The target is a bacterial PIN domain protein.

Target sequence: MVRKVYIDTSVVGGYFDEEFEFWTKIFFDAVKKGEFKIVISELLTKELKFAPAKIGSFLDGVSEEHKLYVELDQKTEELARSYVNNGIVGIKSLADCRHIATATVNQIEILTSWNFKHIVNLNKIHLYNGINLQNGYRTIEIRTPREIVNYEN

Starting minibinder sequence: SPFDEFLDNLHRFFKYGGEYKKFLKKVGDEDKFDAKLNEIVEKYVEDDSLSDDEKVEKAKDEIVEFFKSIDFELDEESIEQIIKMLKEFLSQ

In silico complex, binder last:
């Protein structure tokens, strides 16, 4: 079974960012080879609508066979707000919480991101997963694209 | 809120356009920047004498002048995206 990996906007932006492009390109090459399916949320689609044109159209170049789409529902919004209400991040970071909640509610095992401040942050990952378990959801693996690509298993 | 969403879109645009450090440097005090931007957007959005097109055009014009006043000139793509963001704001 092909592994499903939820991506946020930072992963798409990372393809064009000198700091992150090396590993991001390796990640998308793996997607194009069929090693992963990327999970694209309704939220990601909305965020890309207002990104610079080259970033906003990037995913059009990935074949539909390598993509899965998920929507934001009421359960996702409730979980995202519980992350904020429990003080993991402030309300201005609710969009980041919606990404984590979308992946969690849809039972996506792996979320990848370059957002070290609010997403790929060791202490916050433990707190997010504590809330996930508290609300009857599974834990989620939160890793950078570098960590997800195989390093010669 | 619709305005918080507008701000998020604006920040993401400059972040992924490779201009985020320059943008933040010119913004300075984020609270003052956000407040001024909110004032501009709400002024035209709440003016019932304006059509939606007039609201977008007038808000866009004043936003462009505001960015000039903080020494951050907007290029054509940036202005086009601000127009789209304003239209999204009005649709809510």
């Amino acid at each position: 079974m092909v592994r499903k990996v939820y991506i946020d906007t930072s992963v798409v932006g990372g393809y064009f960012d000198e700091e992150f492009e090396f590993w991001t390109k390796i990640f998308f090459d793996a997607v194009k080879k069929g090693e992963f399916k990327i999970v694209i949320s309704e939220l990601l689609t909305k965020e890309l609508k207002f990104a610079p044109a080259k970033i906003g159209s990037f995913l059009d170049g990935v074949s539909e066979e390598h993509k899965l789409y998920v929507e934001l529902d009421q359960k996702t919004e409730e979980l995202a707000r519980s992350y904020v209400n429990n003080g993991i991040v402030g309300i201005k970071s609710l969009a980041d919480c919606r990404h984590i909640a979308t992946a969690t509610v849809n039972q996506i095992e792996i979320l990848t991101s370059w957002n070290f401040k609010h997403i790929v942050n060791l202490n916050k990952i433990h707190l997010y997963n504590g809330i996930n378990l508290q609300n009857g959801y599974r834990t989620i693996e939160i890793r950078t694209p570098r960590e997800i690509v195989n390093y010669e298993n | 809120s619709p305005f918080d969403e507008f701000l998020d879109n604006l920040h993401r645009f400059f972040k992924y356009g490779g201009e985020y450090k320059k943008f933040l440097k010119k913004v300075g005090d984020e609270d003052k920047f956000d407040a001024k931007l909110n004032e501009i957007v709400e002024k035209y959005v709440e003016d019932d004498s304006l059509s939606d097109d007039e609201k977008v055009e007038k808000a866009k014009d004043e936003i462009v002048e505001f960015f000039k006043s903080i020494d951050f000139e907007l290029d054509e793509e940036s202005i086009e995206q601000i127009i789209k963001m304003l239209k999204e704001f009005l649709s809510q």

Every structure and every effect on binding described here is a computational prediction, not a measurement.

Does the binder mutant F13V/E77L/E88G damage binding to the target?

Prediction: It does; binding suffers badly. In the starting binder, F13 on helix 1 rests against the target's A51 and P52. On helix 5, E77 hydrogen-bonds to the backbone of target A53, and E88 pairs with target K49 while leaning on F50. The mutant cannot be placed reliably, perhaps because both helices lose support at once. The starting sequence remains the working design.

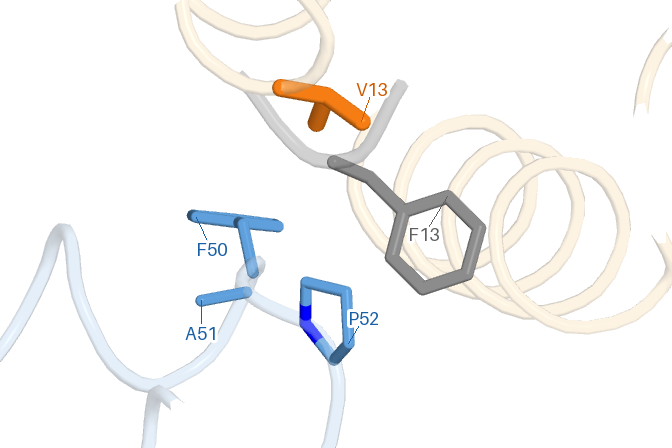
F13V beside target F50, A51 and P52, with the old side chain gray, the new one orange and target residues blue. Dashes in these pictures mark polar contacts in a single prediction; the text goes by what most predictions agree on, which may be fewer bonds.

Consider E19D. Does it raise, lower or preserve binding?

Prediction: It raises it. This shortens an acidic side chain on binder helix 2. Neither version touches the target steadily, so the contacts do not explain the gain. E19D joins the working design.

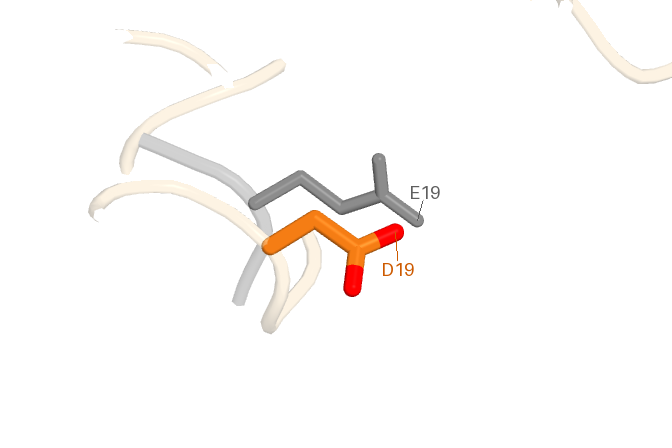
E19D, with no target residue near enough to draw.

Is D34L positive, negative or null for affinity?

Prediction: Strongly negative, most likely. D34, on binder helix 3, only grazes target K92, yet with leucine no dependable binding arrangement emerges. Attraction between acid and lysine may matter more than that light contact suggests. D34 stays.

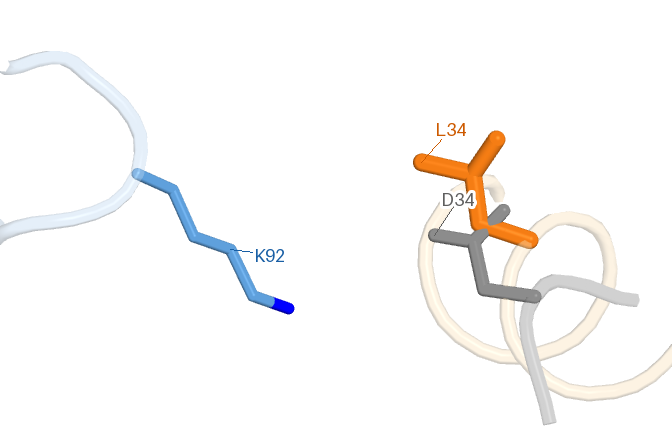
D34L near target K92.

Could N9H/Q81K give the binder a tighter hold?

Prediction: Yes, a tighter hold. On helix 1, histidine keeps asparagine's contact with target F50 and also reaches K46. On helix 5, lysine does what glutamine did, lying against target F50 and hydrogen-bonding to the A51 backbone. Binder E5 and E88 also gain contacts with target K46, which may outweigh binder D8 coming close to the like-charged target E47. Both replacements are kept.

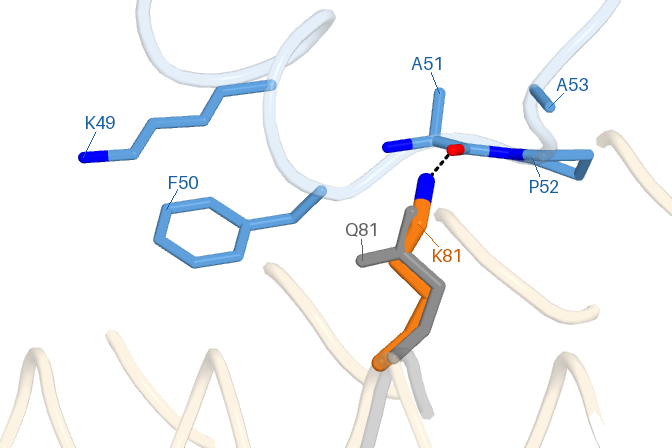
Q81K alongside target residues K49 to A53.

How does Y16K/D31Q/K81F bind compared with the working design?

Prediction: Far more weakly. Before the change, binder Y16 nestles against target T9, S10, G13 and I55, D31 on helix 3 forms a salt bridge with target K92, and K81 bonds to the target backbone. The mutant gives up a ring, an acid and a hydrogen-bond donor, respectively, and its placement is too uncertain to show which loss matters. It is dropped.

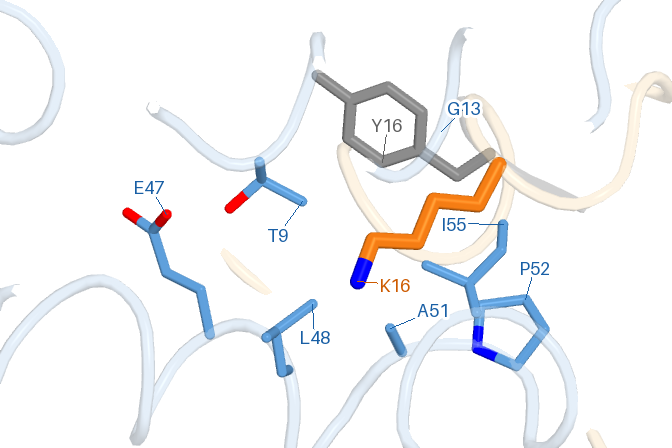
Y16K, laid onto the earlier design's pose, near target T9, G13, P52 and I55.

If the binder carried F3M/K84L/E88D, would its binding get stronger?

Prediction: Yes, it would. Position 3 makes no lasting contact either way. On helix 5, L84 covers target K49 and F50 as lysine did, possibly benefiting from having no positive charge beside K49. The shorter D88 loses the salt bridge to target K49 but retains the one to K46 and still touches F50. Binder K81 adds a hydrogen bond to the target's K49 backbone. All three replacements carry forward.

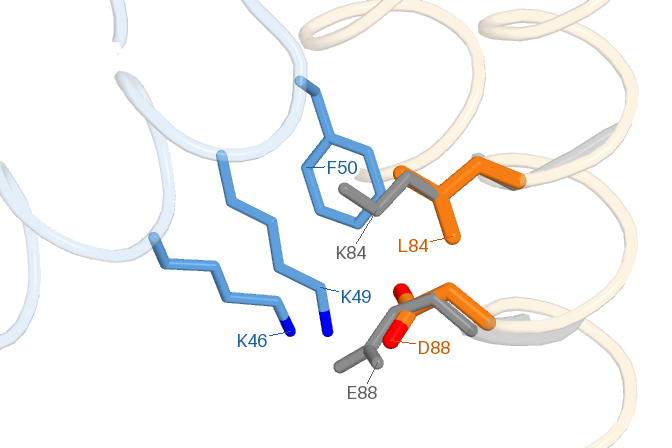
E88D and K84L with target K46, K49 and F50.

Does D8V/Y16H/K81V damage binding?

Prediction: It does, severely. V8 removes a like charge near target E47 and just brushes K92. H16 touches target P52 and I55 but gives up tyrosine's contacts with T9, S10 and G13. V81 still meets target F50, yet its side chain cannot hydrogen-bond to the K49 and A51 backbone. These losses plausibly outweigh any relief from repulsion, and the working design stands.

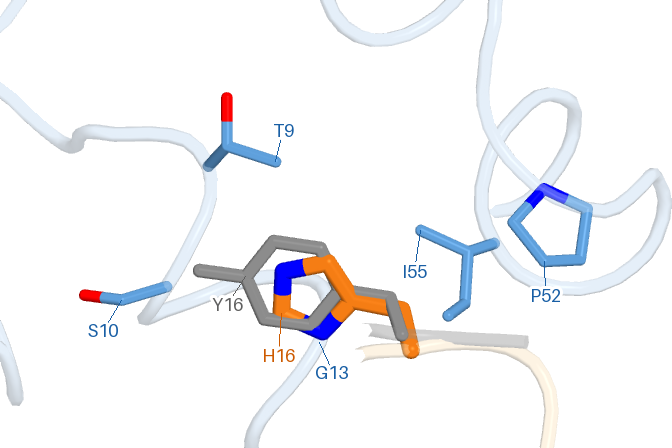
Y16H among target T9, S10, G13, P52 and I55.

Consider R12Y/F13W/Y16K. Does it raise, lower or preserve binding?

Prediction: It lowers it sharply. All three sit on helix 1. W13 keeps phenylalanine's partners, target A51 and P52, but Y12 loses arginine's salt bridge to target E47. K16 finds a salt bridge with target D17 while leaving T9, S10 and G13. The new charge pair apparently cannot repay what is lost, and nothing is kept.

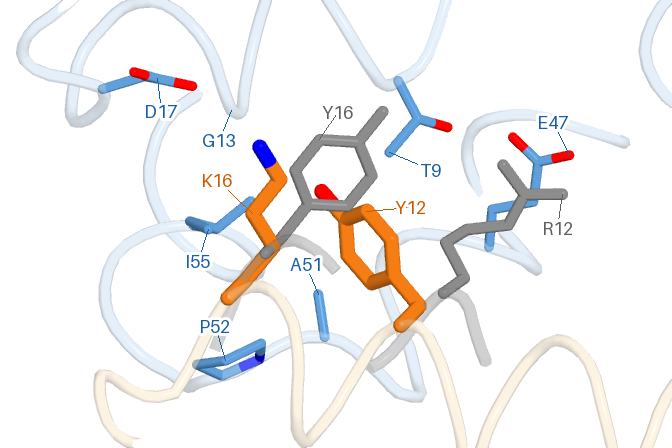
Y16K and R12Y with target T9, D17, E47, A51 and their neighbours.

Does V45A rate as positive, negative or null for affinity?

Prediction: Null, most likely. Neither valine nor alanine at this helix 3 position has a steady target partner, which fits an indifference to the trimming. The working design is unchanged.

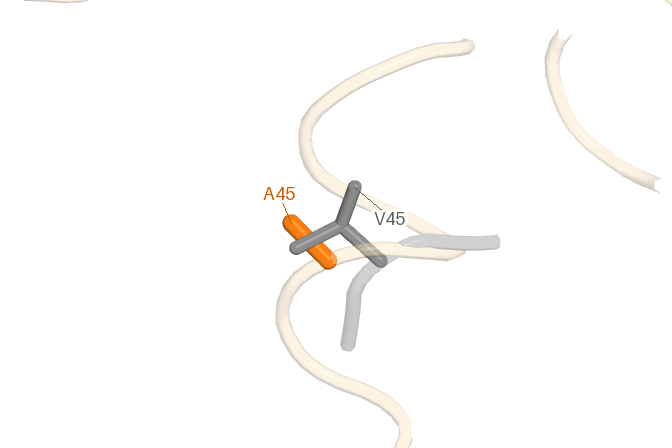
V45A, with no target residue within drawing range.

Could E5D/R12A/E77D tighten the binder's hold?

Prediction: No, the hold loosens. Each side chain gets shorter. D5 no longer pairs with target K46, and A12 loses both target T9 and the E47 salt bridge. D77 keeps its bond to the target's A53 backbone but stops touching P52. Lost reach and charge pairing are likely causes, and the mutant is set aside.

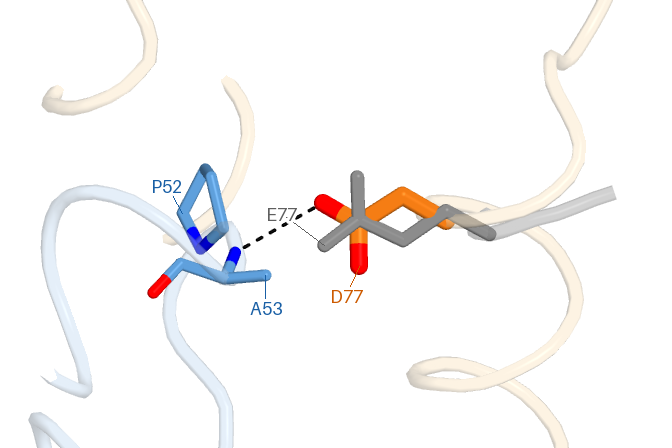
E77D beside target P52 and A53.

How does D4Y/Y16L/V45A bind relative to the working design?

Prediction: More tightly. Where D4 had no steady partner, Y4 on helix 1 hydrogen-bonds to target R81 and lies against I91 and L94. L16 keeps target T9 and I55, trading S10 and G13 for A51 and P52, nonpolar company that suits leucine. Binder E5 switches its salt bridge from target K46 to R98. Since V45A changed little alone, the gain probably comes from position 4, 16 or both. All three enter the working design.

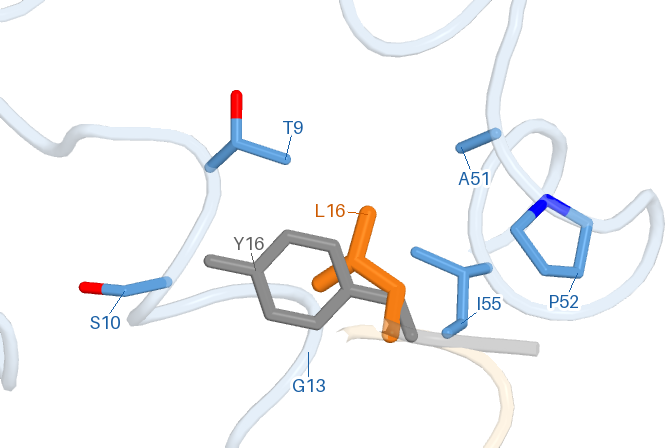
Y16L among target T9, S10, G13, A51, P52 and I55.

With Y4F/L84M, would binding get stronger?

Prediction: No, it would stay about the same. Lacking the hydroxyl, F4 loses the bond to target R81 and rests on I91 and K92. M84 covers target K49 and F50 as leucine did, and binder E5 regains target K46. The R81 bond thus seems dispensable in this combination. Neither replacement is adopted.

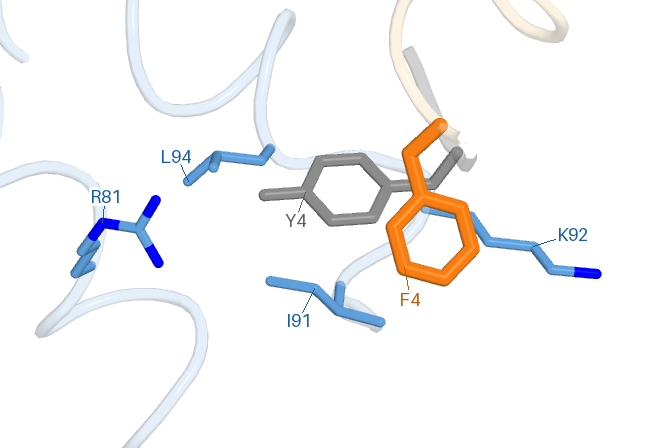
Y4F with target R81, I91, K92 and L94.

Is H9W/R12Y/K81I damaging to binding?

Prediction: It is; binding suffers greatly. The mutant puts a bulkier ring where H9 meets target F50, removes the charge that pairs with target E47, and loses the amine that bonds to the target backbone. No trustworthy complex results, so the blame cannot be divided. The working design stays.

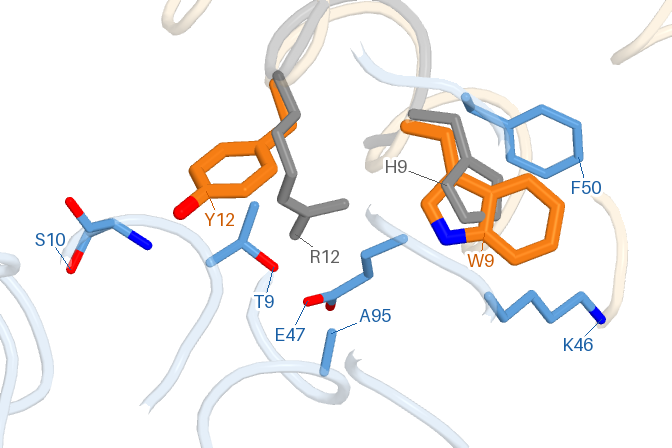
R12Y and H9W near target T9, K46, E47 and F50.

Consider M3Y/R12Y/D88E. Is binding raised, lowered or preserved?

Prediction: Lowered, by a wide margin. Position 3 still has no steady contact, and E88 adds a salt bridge to target K49. Y12 keeps target T9 and bonds to the S10 backbone but forfeits the E47 salt bridge, while binder Y4 loses target R81 and L94. Every mutant lacking R12 has fared worse, suggesting that it matters, though it never changed alone. This one is discarded.

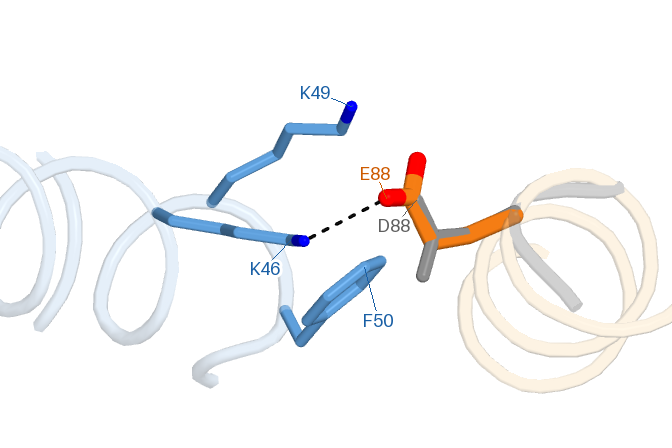
D88E beside target K46, K49 and F50.

Is H9D/D34E/M85A positive, negative or null for affinity?

Prediction: Very negative, most likely. E34 preserves the salt bridge that D34 now makes with target K92. D9 still touches target F50 but brings an acid into the neighbourhood of E47, and A85 on helix 5 scarcely reaches the F50 ring that methionine covered. Binder Y4 also loses target R81 and L94, and R12 loses target T9. Thinner packing and charge repulsion may both contribute. None is retained.

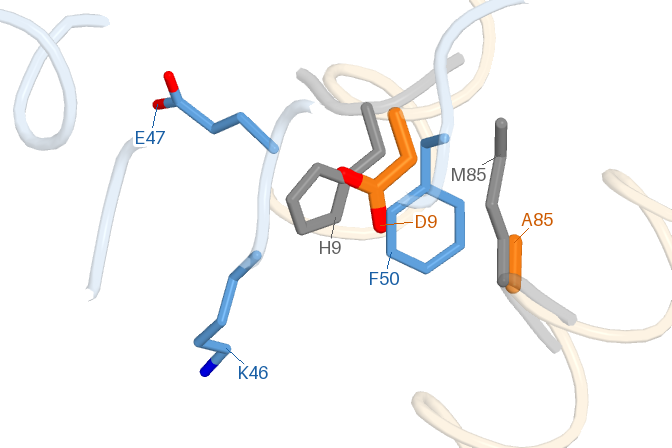
H9D and M85A with target K46, E47 and F50.

Could Y4E/L16Y/D88E give a tighter hold on the target?

Prediction: No, a looser one. E4 loses tyrosine's contacts with target R81, I91 and L94. Y16 returns to target S10 and G13 at the expense of A51 and P52, while E88 keeps target K46 and F50. This fits a preference for a ring at 4, leucine at 16 or both. The replacements are dropped.

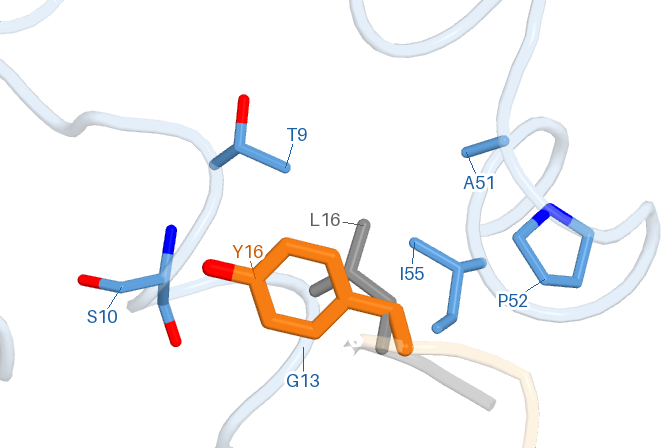
L16Y among target T9, S10, G13, A51, P52 and I55.

The best design overall carries F3M/D4Y/N9H/Y16L/E19D/V45A/Q81K/K84L/E88D. It is predicted to bind far better than the start, with a confidently modelled interface.

Final sequence: SPMYEFLDHLHRFFKLGGDYKKFLKKVGDEDKFDAKLNEIVEKYAEDDSLSDDEKVEKAKDEIVEFFKSIDFELDEESIEKIILMLKDFLSQ

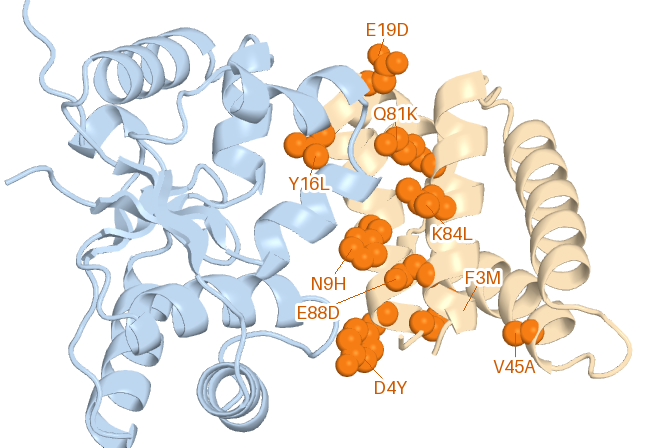
The final complex, with the target pale blue, the binder pale orange and side chains that differ from the start as orange spheres.

What does this target want from a binder?

The predictions favor surrounding target F50 from helices 1 and 5, using H9, K81, D88, M85 and leucine or methionine at 84. They favor nonpolar F13 and L16 against the target's A51–P52 loop, and an aromatic ring at binder position 4 near target I91. Polar anchors complete the interface: R12 pairs with target E47, acids at 34 and 88 pair with target K92 and K46, and E77 and K81 hydrogen-bond to the target backbone.

They disfavor leucine at binder position 34. On the less direct evidence of combined replacements, they also argue against losing R12, putting lysine or histidine at 16, placing a nonpolar side chain at 81, and shrinking F13 or M85.